The binder, a 66-residue minibinder of two helices joined by a loop, covered a surface of a type II toxin–antitoxin MqsA family antitoxin from Bacillota. That surface ran from strands near the target's N-terminus across to its helices, mixing hydrophobic patches with charged side chains. All structures and outcomes came from comparing computed models; none was measured.

Target sequence: MHVTFCPDCLVERDFIRIAELETFNIRDESIEIIAEYLHCVECGEKITDPGNGDRNLDLVYTEYRMRNGFLQPEEIVEIRKSLKLSTIELEEKLKWPSHTLERYETGALQTMEHNEQLLKLKNK

Starting binder: GSYSEAEAEADRLRAQLRILAREKEEAEILLSIIRPEEDVDIKRTRKKLAAIIKTMKKIEKKLRSQ

Modelled complex:
Amino acid sequence: MHVTFCPDCLVERDFIRIAELETFNIRDESIEIIAEYLHCVECGEKITDPGNGDRNLDLVYTEYRMRNGFLQPEEIVEIRKSLKLSTIELEEKLKWPSHTLERYETGALQTMEHNEQLLKLKNK
Amino acid sequence: GSYSEAEAEADRLRAQLRILAREKEEAEILLSIIRPEEDVDIKRTRKKLAAIIKTMKKIEKKLRSQ
């Protein structure tokens, strides 16, 4: 049981955690995961877990990266640390917009171009 | 004092509105900085923003009926 605000009942309710197969379309690929949601025990309203709201998307992105040879966020962090650079310093060297690398290191899905640039740094 | 159950509920709903208003602002800021080629993050953030707005409207309607 998990107690949180139900956006349909407009009060705090008990929720149960339910797993379900869900297919996401990412850059024209279909990726299936075992998604988890909280369901209000009173009205059935389905929400993502407030304490882990990115869980399902993180699973989808992890699978997409594995299938396509993309770096995982932790691998991106390790490349930057091996160069002894802050996120801002590496963004400037790569001539990327502000906050771009920071968002990749926290889970945003990098473009193919940016992934290739990072891979070149790993091989040096 | 006669602090009623209806006043307590209204206070809790106003507190929820403040939380949702902050989340709405954060989503709007994120949309302003996400690059167009990051279409998955744009779609996800727009869906989140729509859900926030829907819930805020429900709360506002309930508060007006009191």

The binder's loop lay by target Pro97, Arg103 and Thr111. Its second helix ran past target Tyr61, Leu57 and Asp54 toward Phe5, Pro7, Asp8 and Leu10. The starting design served as the current lead until an edit displaced it.

## Trial 1

Glycine in place of Leu30 made the modelled interaction weaker. The leucine, in the first helix, had only grazed target Arg103, and glycine made no lasting contact. Glycine's poor helix propensity may have mattered more than that small loss.

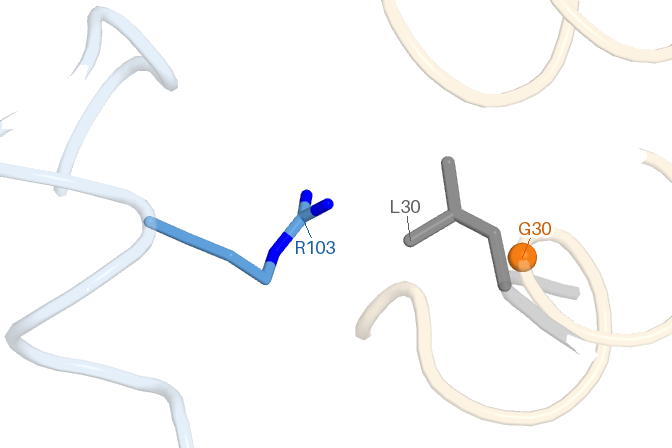
Glycine in place of Leu30 beside target Arg103, with the old side chain gray, the new one orange and target residues blue. Dashes in these pictures mark polar contacts in a single prediction; the description keeps to bonds found in a majority of the models.

## Trial 2

Valine in place of Gln16, serine for Glu38, isoleucine for Val40 and threonine for Ile59 left the modelled interaction much weaker. The original residues had met target Phe5, Arg103, Ile26 and Tyr61. The variant could not be placed reliably, so its contacts were unknown.

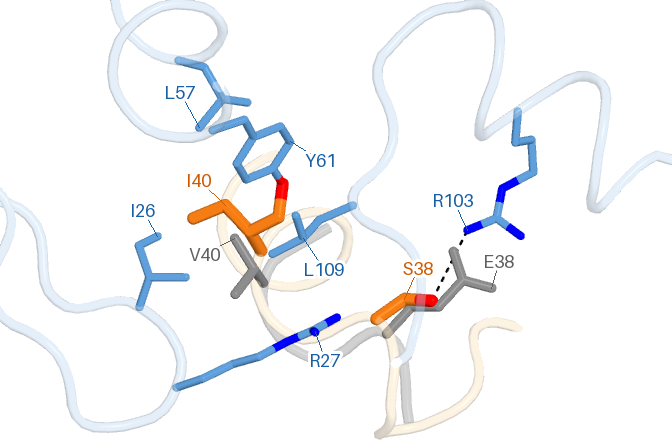
Isoleucine for Val40 and serine for Glu38, with target Ile26, Tyr61 and Arg103.

## Trial 3

With glutamine in place of Glu38, the modelled interaction weakened sharply. The loop's salt bridge to target Arg103 became a hydrogen bond. Since glutamine is about the same size but neutral, the negative charge was probably what counted.

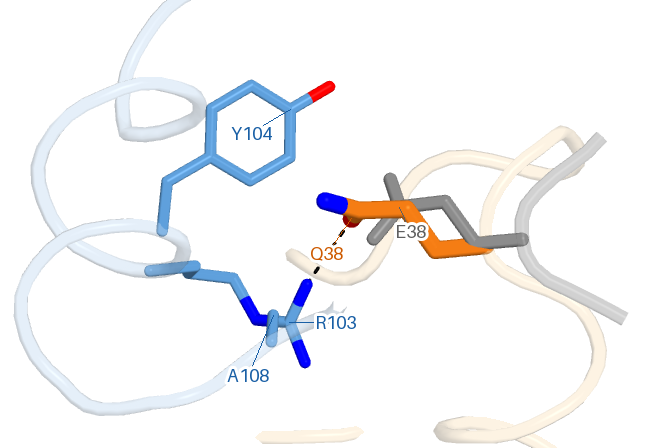
Glutamine for Glu38, with target Arg103, Tyr104 and Ala108.

## Trial 4

Phenylalanine in place of Thr55 greatly weakened the modelled interaction. Both side chains rested against target Pro7 from the second helix, so the contacts did not explain the drop. The ring may have been an awkward fit.

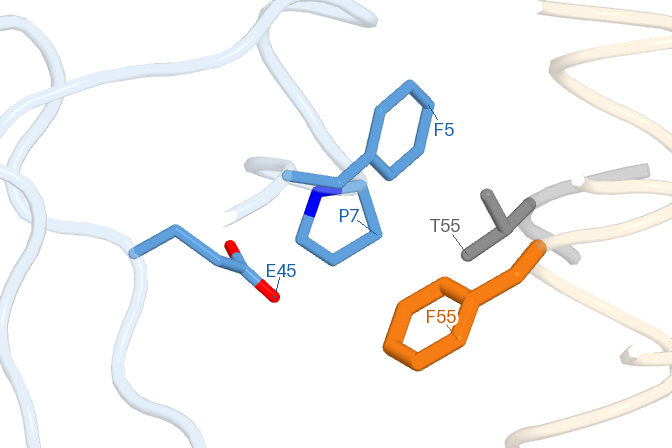
Phenylalanine for Thr55, with target Phe5, Pro7 and Glu45.

## Trial 5

Methionine in place of both Gln16 and Glu37, leucine for Glu38 and arginine for Lys58 gave a far weaker modelled interaction. No dependable binding position emerged. Leucine could not replace the salt bridge to target Arg103, a plausible but unisolated cause.

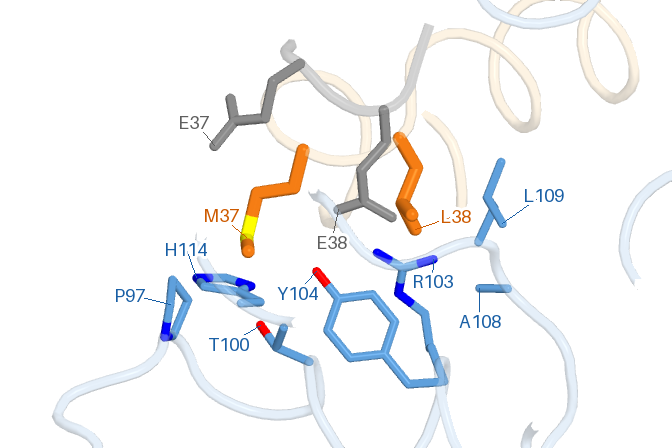
Methionine for Glu37 and leucine for Glu38, overlaid on the earlier pose near target Arg103 and Tyr104.

## Trial 6

Histidine in place of Arg44 made the modelled interaction stronger, and this variant became the current lead. In the second helix, a salt bridge to target Asp54 gave way to a hydrogen bond, while contact with target Leu57 persisted. Binder Asp41 also settled against target Tyr61. The compact ring may have fitted better than the long, flexible arginine.

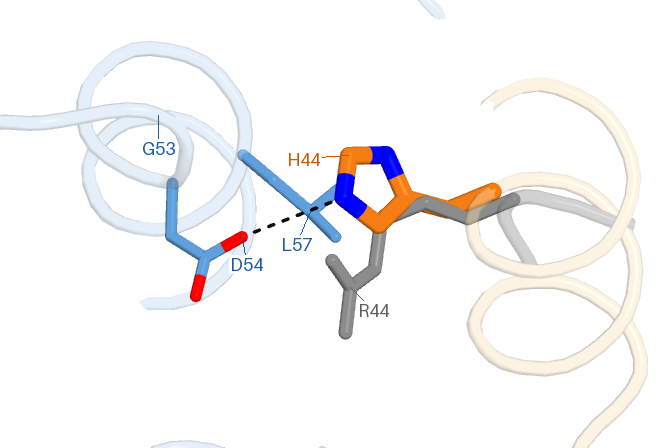
Histidine for Arg44, with target Gly53, Asp54 and Leu57.

## Trial 7

Tyrosine in place of Glu37 produced a much weaker modelled interaction. The glutamate had lain against target Thr111, whereas the ring found no stable partner. Binder Ile34 lost target Arg103, and binder Asp41 lost target Ala108 and the Leu109 backbone, suggesting that the loop region had shifted.

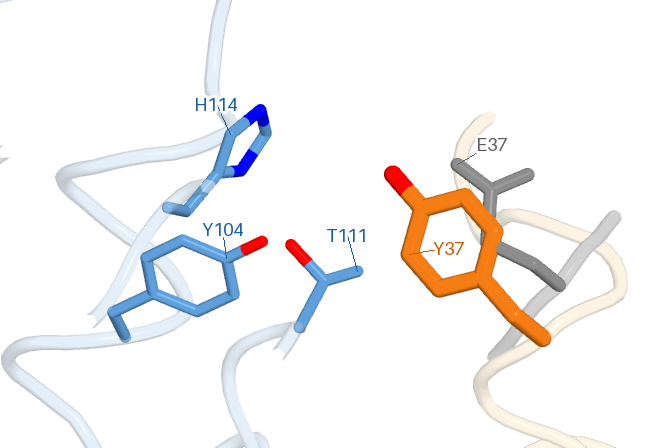
Tyrosine for Glu37, with target Tyr104, Thr111 and His114.

## Trial 8

Alanine in place of both Leu30 and Val40, phenylalanine for Arg35 and serine for Ile59 weakened the modelled interaction considerably. The binder's placement became uncertain. Side chains that had reached target Arg103, Ile26, Tyr61 and Phe5 were shortened together, which may have removed too much nonpolar surface.

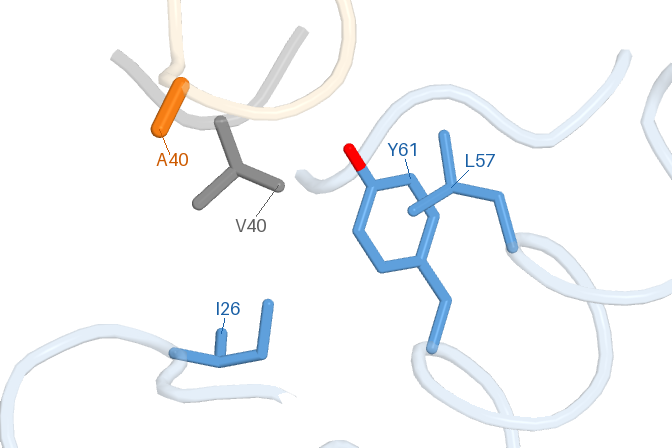
Alanine for Val40, overlaid on the earlier pose beside target Ile26, Leu57 and Tyr61.

## Trial 9

With histidine in place of Ile33, glutamate for Ile34, tryptophan for Asp41 and tyrosine for Thr55, the modelled interaction got weaker. Positions 33 and 34 lost their hold on target Arg103, and position 33 also left target His99. Trp41 touched target Leu57 but gave up the aspartate's hydrogen bonds to target Tyr61 and Leu109. Gains elsewhere, including a hydrogen bond from Tyr55 to target Glu45, apparently did not compensate.

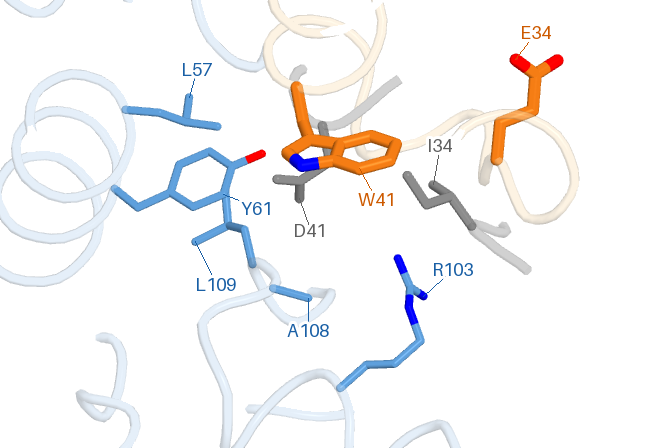
Tryptophan for Asp41 and glutamate for Ile34, with target Leu57, Tyr61 and Arg103.

## Trial 10

Glutamate in place of Leu13, arginine for Ile33, lysine for Arg35 and asparagine for Asp41 made the modelled interaction far weaker. No trustworthy complex was predicted. Arg33 put a positive charge where isoleucine had met target His99 and Arg103, so repulsion was one possible contributor.

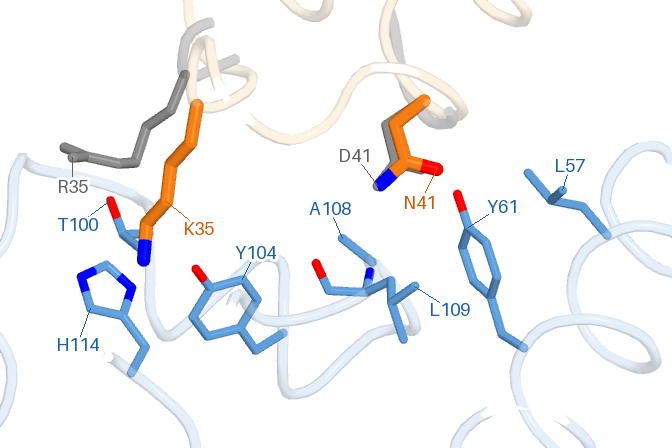
Asparagine for Asp41 and lysine for Arg35, overlaid on the earlier pose near target Tyr61, Thr100 and Leu109.

## Trial 11

Asparagine in place of Arg35, isoleucine for Val40, glutamate for Asp41 and valine for Thr55 left the modelled interaction about the same, and the edits were not kept. Ile40 added target Phe24 and Leu57 to its neighbours, and Val55 stayed on target Pro7, but the loop lost several contacts. Glu41 took over the salt bridge to target Arg103 as binder Glu38 turned to target Arg27. Keeping an acid on Arg103 may have cushioned the rearrangement.

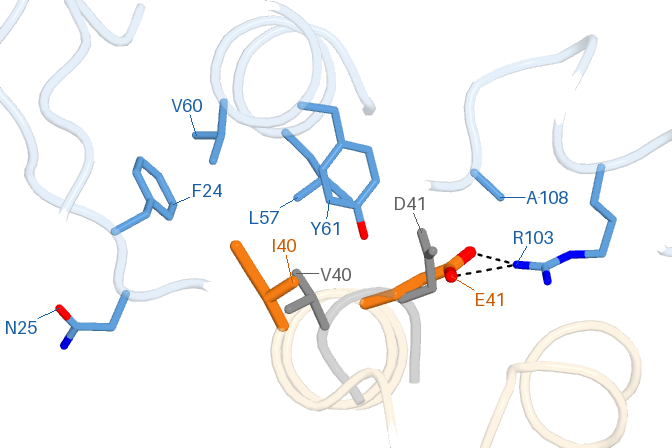
Isoleucine for Val40 and glutamate for Asp41, with target Phe24, Leu57, Tyr61 and Arg103.

## Trial 12

The modelled interaction became much weaker with tyrosine in place of both Gln16 and Arg35, aspartate for Leu30 and alanine for Ile34. Tyr16 added a hydrogen bond to target Glu12, and Tyr35 spread across target Pro97, Thr111 and His114. However, Asp30 and Ala34 largely let go of target Arg103, and binder Glu37 lost target Thr111. These losses seemed to outweigh the aromatic contacts.

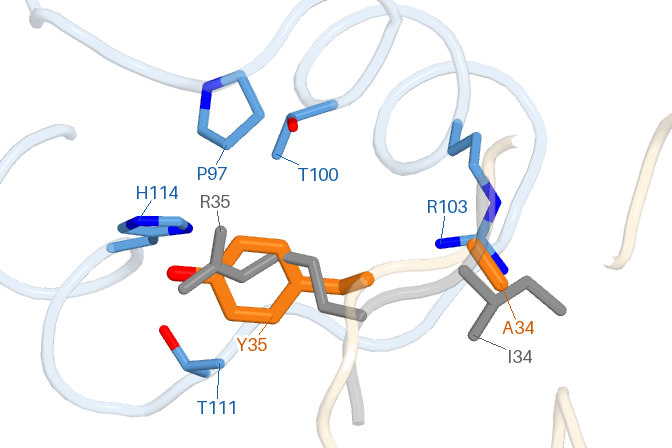
Tyrosine for Arg35 and alanine for Ile34, with target Pro97, Arg103, Thr111 and His114.

## Trial 13

Asparagine in place of Glu37, phenylalanine for Glu38, histidine for Lys58 and tyrosine for Ile59 sharply weakened the modelled interaction. The binder's position was unresolved. The edits removed the charged partners of both target Arg103 and Asp8, though neither loss could be singled out.

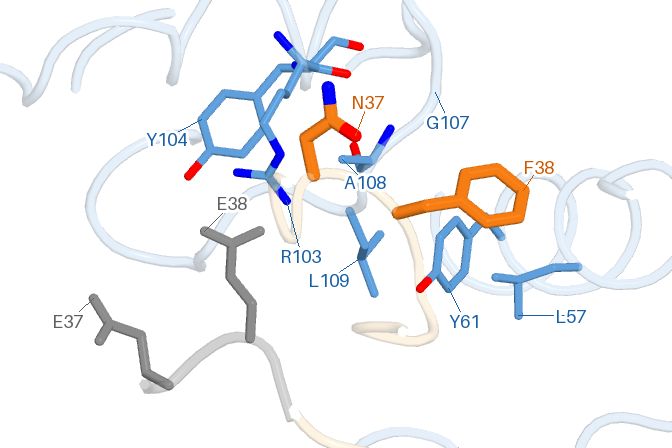
Asparagine for Glu37 and phenylalanine for Glu38, overlaid on the earlier pose near target Arg103, Tyr104 and Ala108.

## Trial 14

Methionine in place of Ile33, leucine for Glu37, alanine for Glu38 and phenylalanine for His44 yielded a far weaker modelled interaction. There was no reliable arrangement to inspect. Chemically, Ala38 could not pair with target Arg103, and Phe44 could not hydrogen-bond to target Asp54 as histidine had.

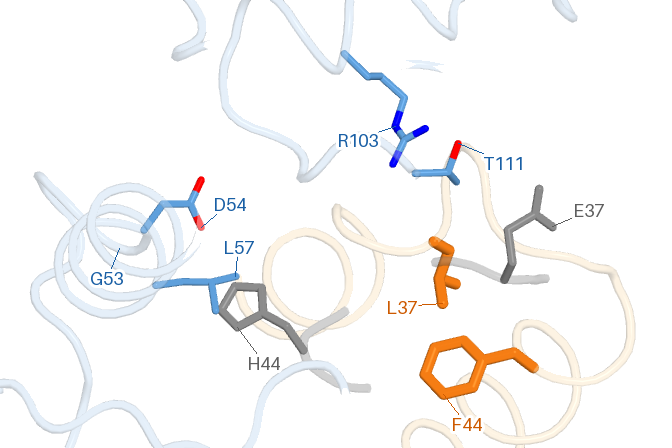
Phenylalanine for His44 and leucine for Glu37, overlaid on the earlier pose near target Asp54, Leu57 and Thr111.

## Trial 15

Arginine in place of Gln16, methionine for Ile34, tyrosine for Glu37 and glycine for Asp41 made the modelled interaction stronger, and all four passed into the current lead. Arg16 kept target Phe5 and added a salt bridge to target Glu12. Tyr37 lay against target Tyr104 and Thr111, hydrogen-bonding to the former. Gly41 bonded to target Tyr61 through its backbone, while Met34 only brushed target Arg103.

Binder Glu38 gained target Ala108 and Ile59 gained target Leu10, though Val40 lost target Tyr61. Tyr37 had weakened the modelled interaction alone in trial 7, so its fit evidently depended on the accompanying edits. Removing the Asp41 side chain may have let the loop settle differently, but no variant isolated this.

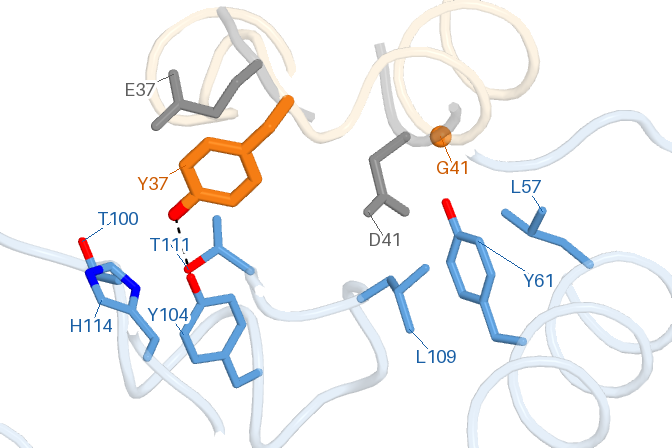
Glycine for Asp41 and tyrosine for Glu37, with target Tyr61, Tyr104 and Thr111.

## Trial 16

With tyrosine in place of Leu30, Arg35 and Thr55, and methionine for Glu38, the modelled interaction grew much weaker. The complex was too uncertain to read. Added bulk near target Arg103, Pro97 and Pro7 could have contributed, as could the missing charge at position 38.

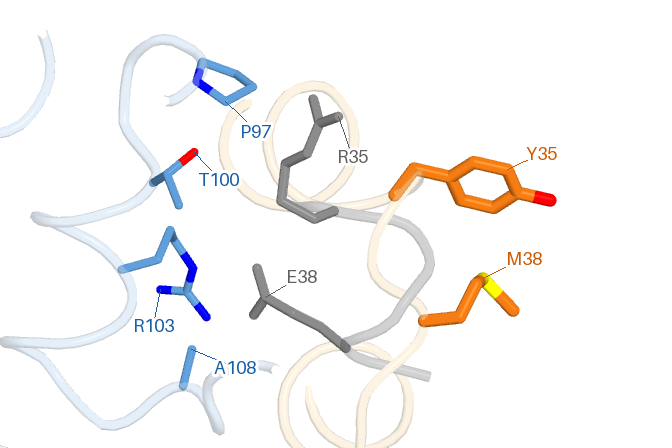
Methionine for Glu38 and tyrosine for Arg35, overlaid on the earlier pose near target Pro97 and Arg103.

## Trial 17

Proline in place of Arg16, lysine for Arg35, methionine for Glu38 and glutamate for Lys58 greatly weakened the modelled interaction. No convincing placement was found. The binder's partners for target Glu12, Arg103 and Asp8 were all gone, and proline may also have distorted the first helix.

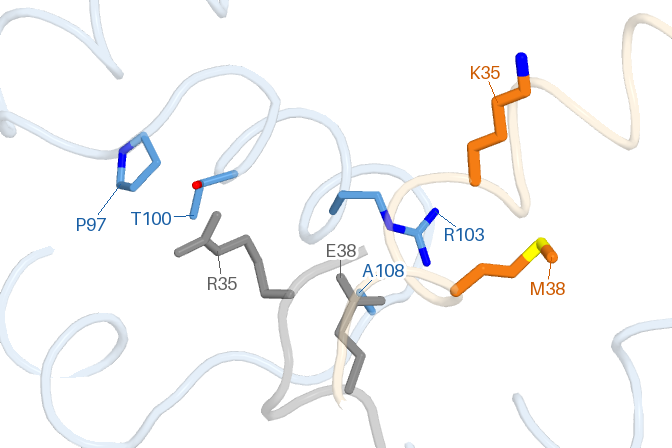
Methionine for Glu38 and lysine for Arg35, overlaid on the earlier pose near target Pro97, Thr100 and Arg103.

## Trial 18

Isoleucine in place of Gly41 left the modelled interaction far weaker. It kept the backbone hydrogen bond to target Tyr61 and reached target Leu57, but binder Leu30 and Ile33 came away from target Arg103, and Ile33 from target His99. The branched side chain may have pushed the first helix off the surface.

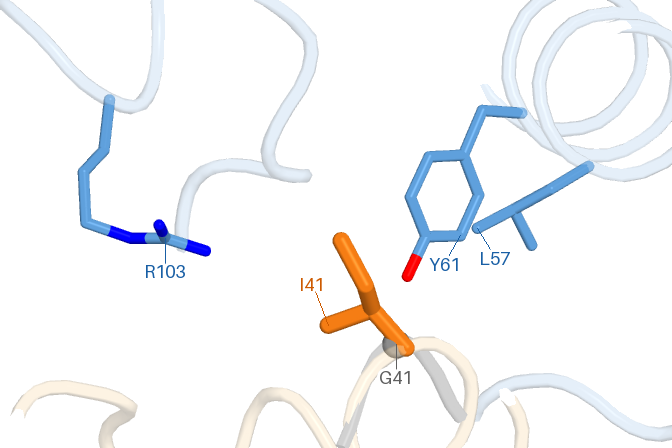
Isoleucine for Gly41, with target Leu57, Tyr61 and Arg103.

## Trial 19

Glutamine in place of Arg35 left the modelled interaction essentially unchanged, and was not adopted. Firm contact with target Pro97 became light contact with target Pro97, Ser98 and Thr100. Binder Glu38 lost target Ala108, and Ile59 lost target Leu10. The positive charge at position 35 thus appeared dispensable.

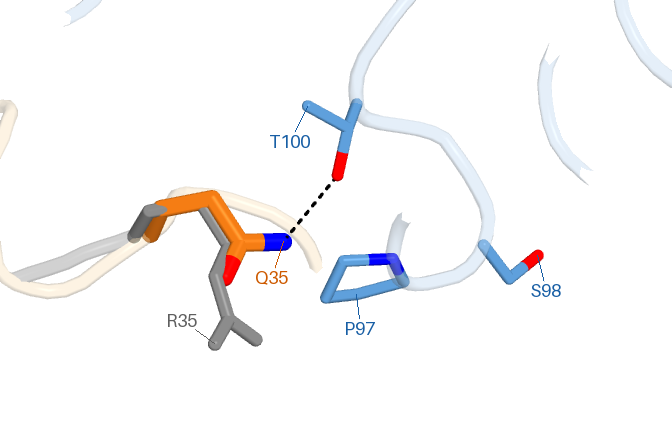
Glutamine for Arg35, with target Pro97, Ser98 and Thr100.

## What this target wants from a binder

The best design was that of trial 15, carrying Arg16, Met34, Tyr37, Gly41 and His44. Its interface was confidently predicted, and its modelled interaction was far stronger than the starting design's.

Final binder: GSYSEAEAEADRLRARLRILAREKEEAEILLSIMRPYEDVGIKHTRKKLAAIIKTMKKIEKKLRSQ

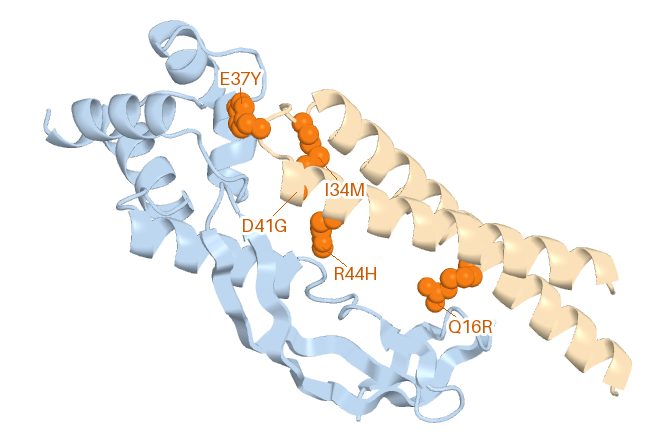
The final complex, with the target pale blue, the binder pale orange and side chains that differ from the start as orange spheres.

The predictions favored an acid paired with target Arg103, supplied by binder Glu38, with hydrophobic Leu30 and Ile33 alongside. They favored histidine over arginine at binder position 44, facing target Asp54 and Leu57. Tyr37 against target Tyr104, Gly41 against target Tyr61 and Arg16 against target Glu12 were favored as part of a group, without individual credit.

Along the second helix, the preferred models kept nonpolar Val40 on target Ile26, a small residue at position 55 on target Pro7, Lys58 paired with target Asp8, and Ile59 and Lys62 on target Leu10. Position 35 tolerated glutamine.

The predictions argued against removing the charge at binder position 38, placing glycine at 30 or phenylalanine at 55, filling the final design's position 41 with isoleucine, and introducing Tyr37 without its accompanying edits.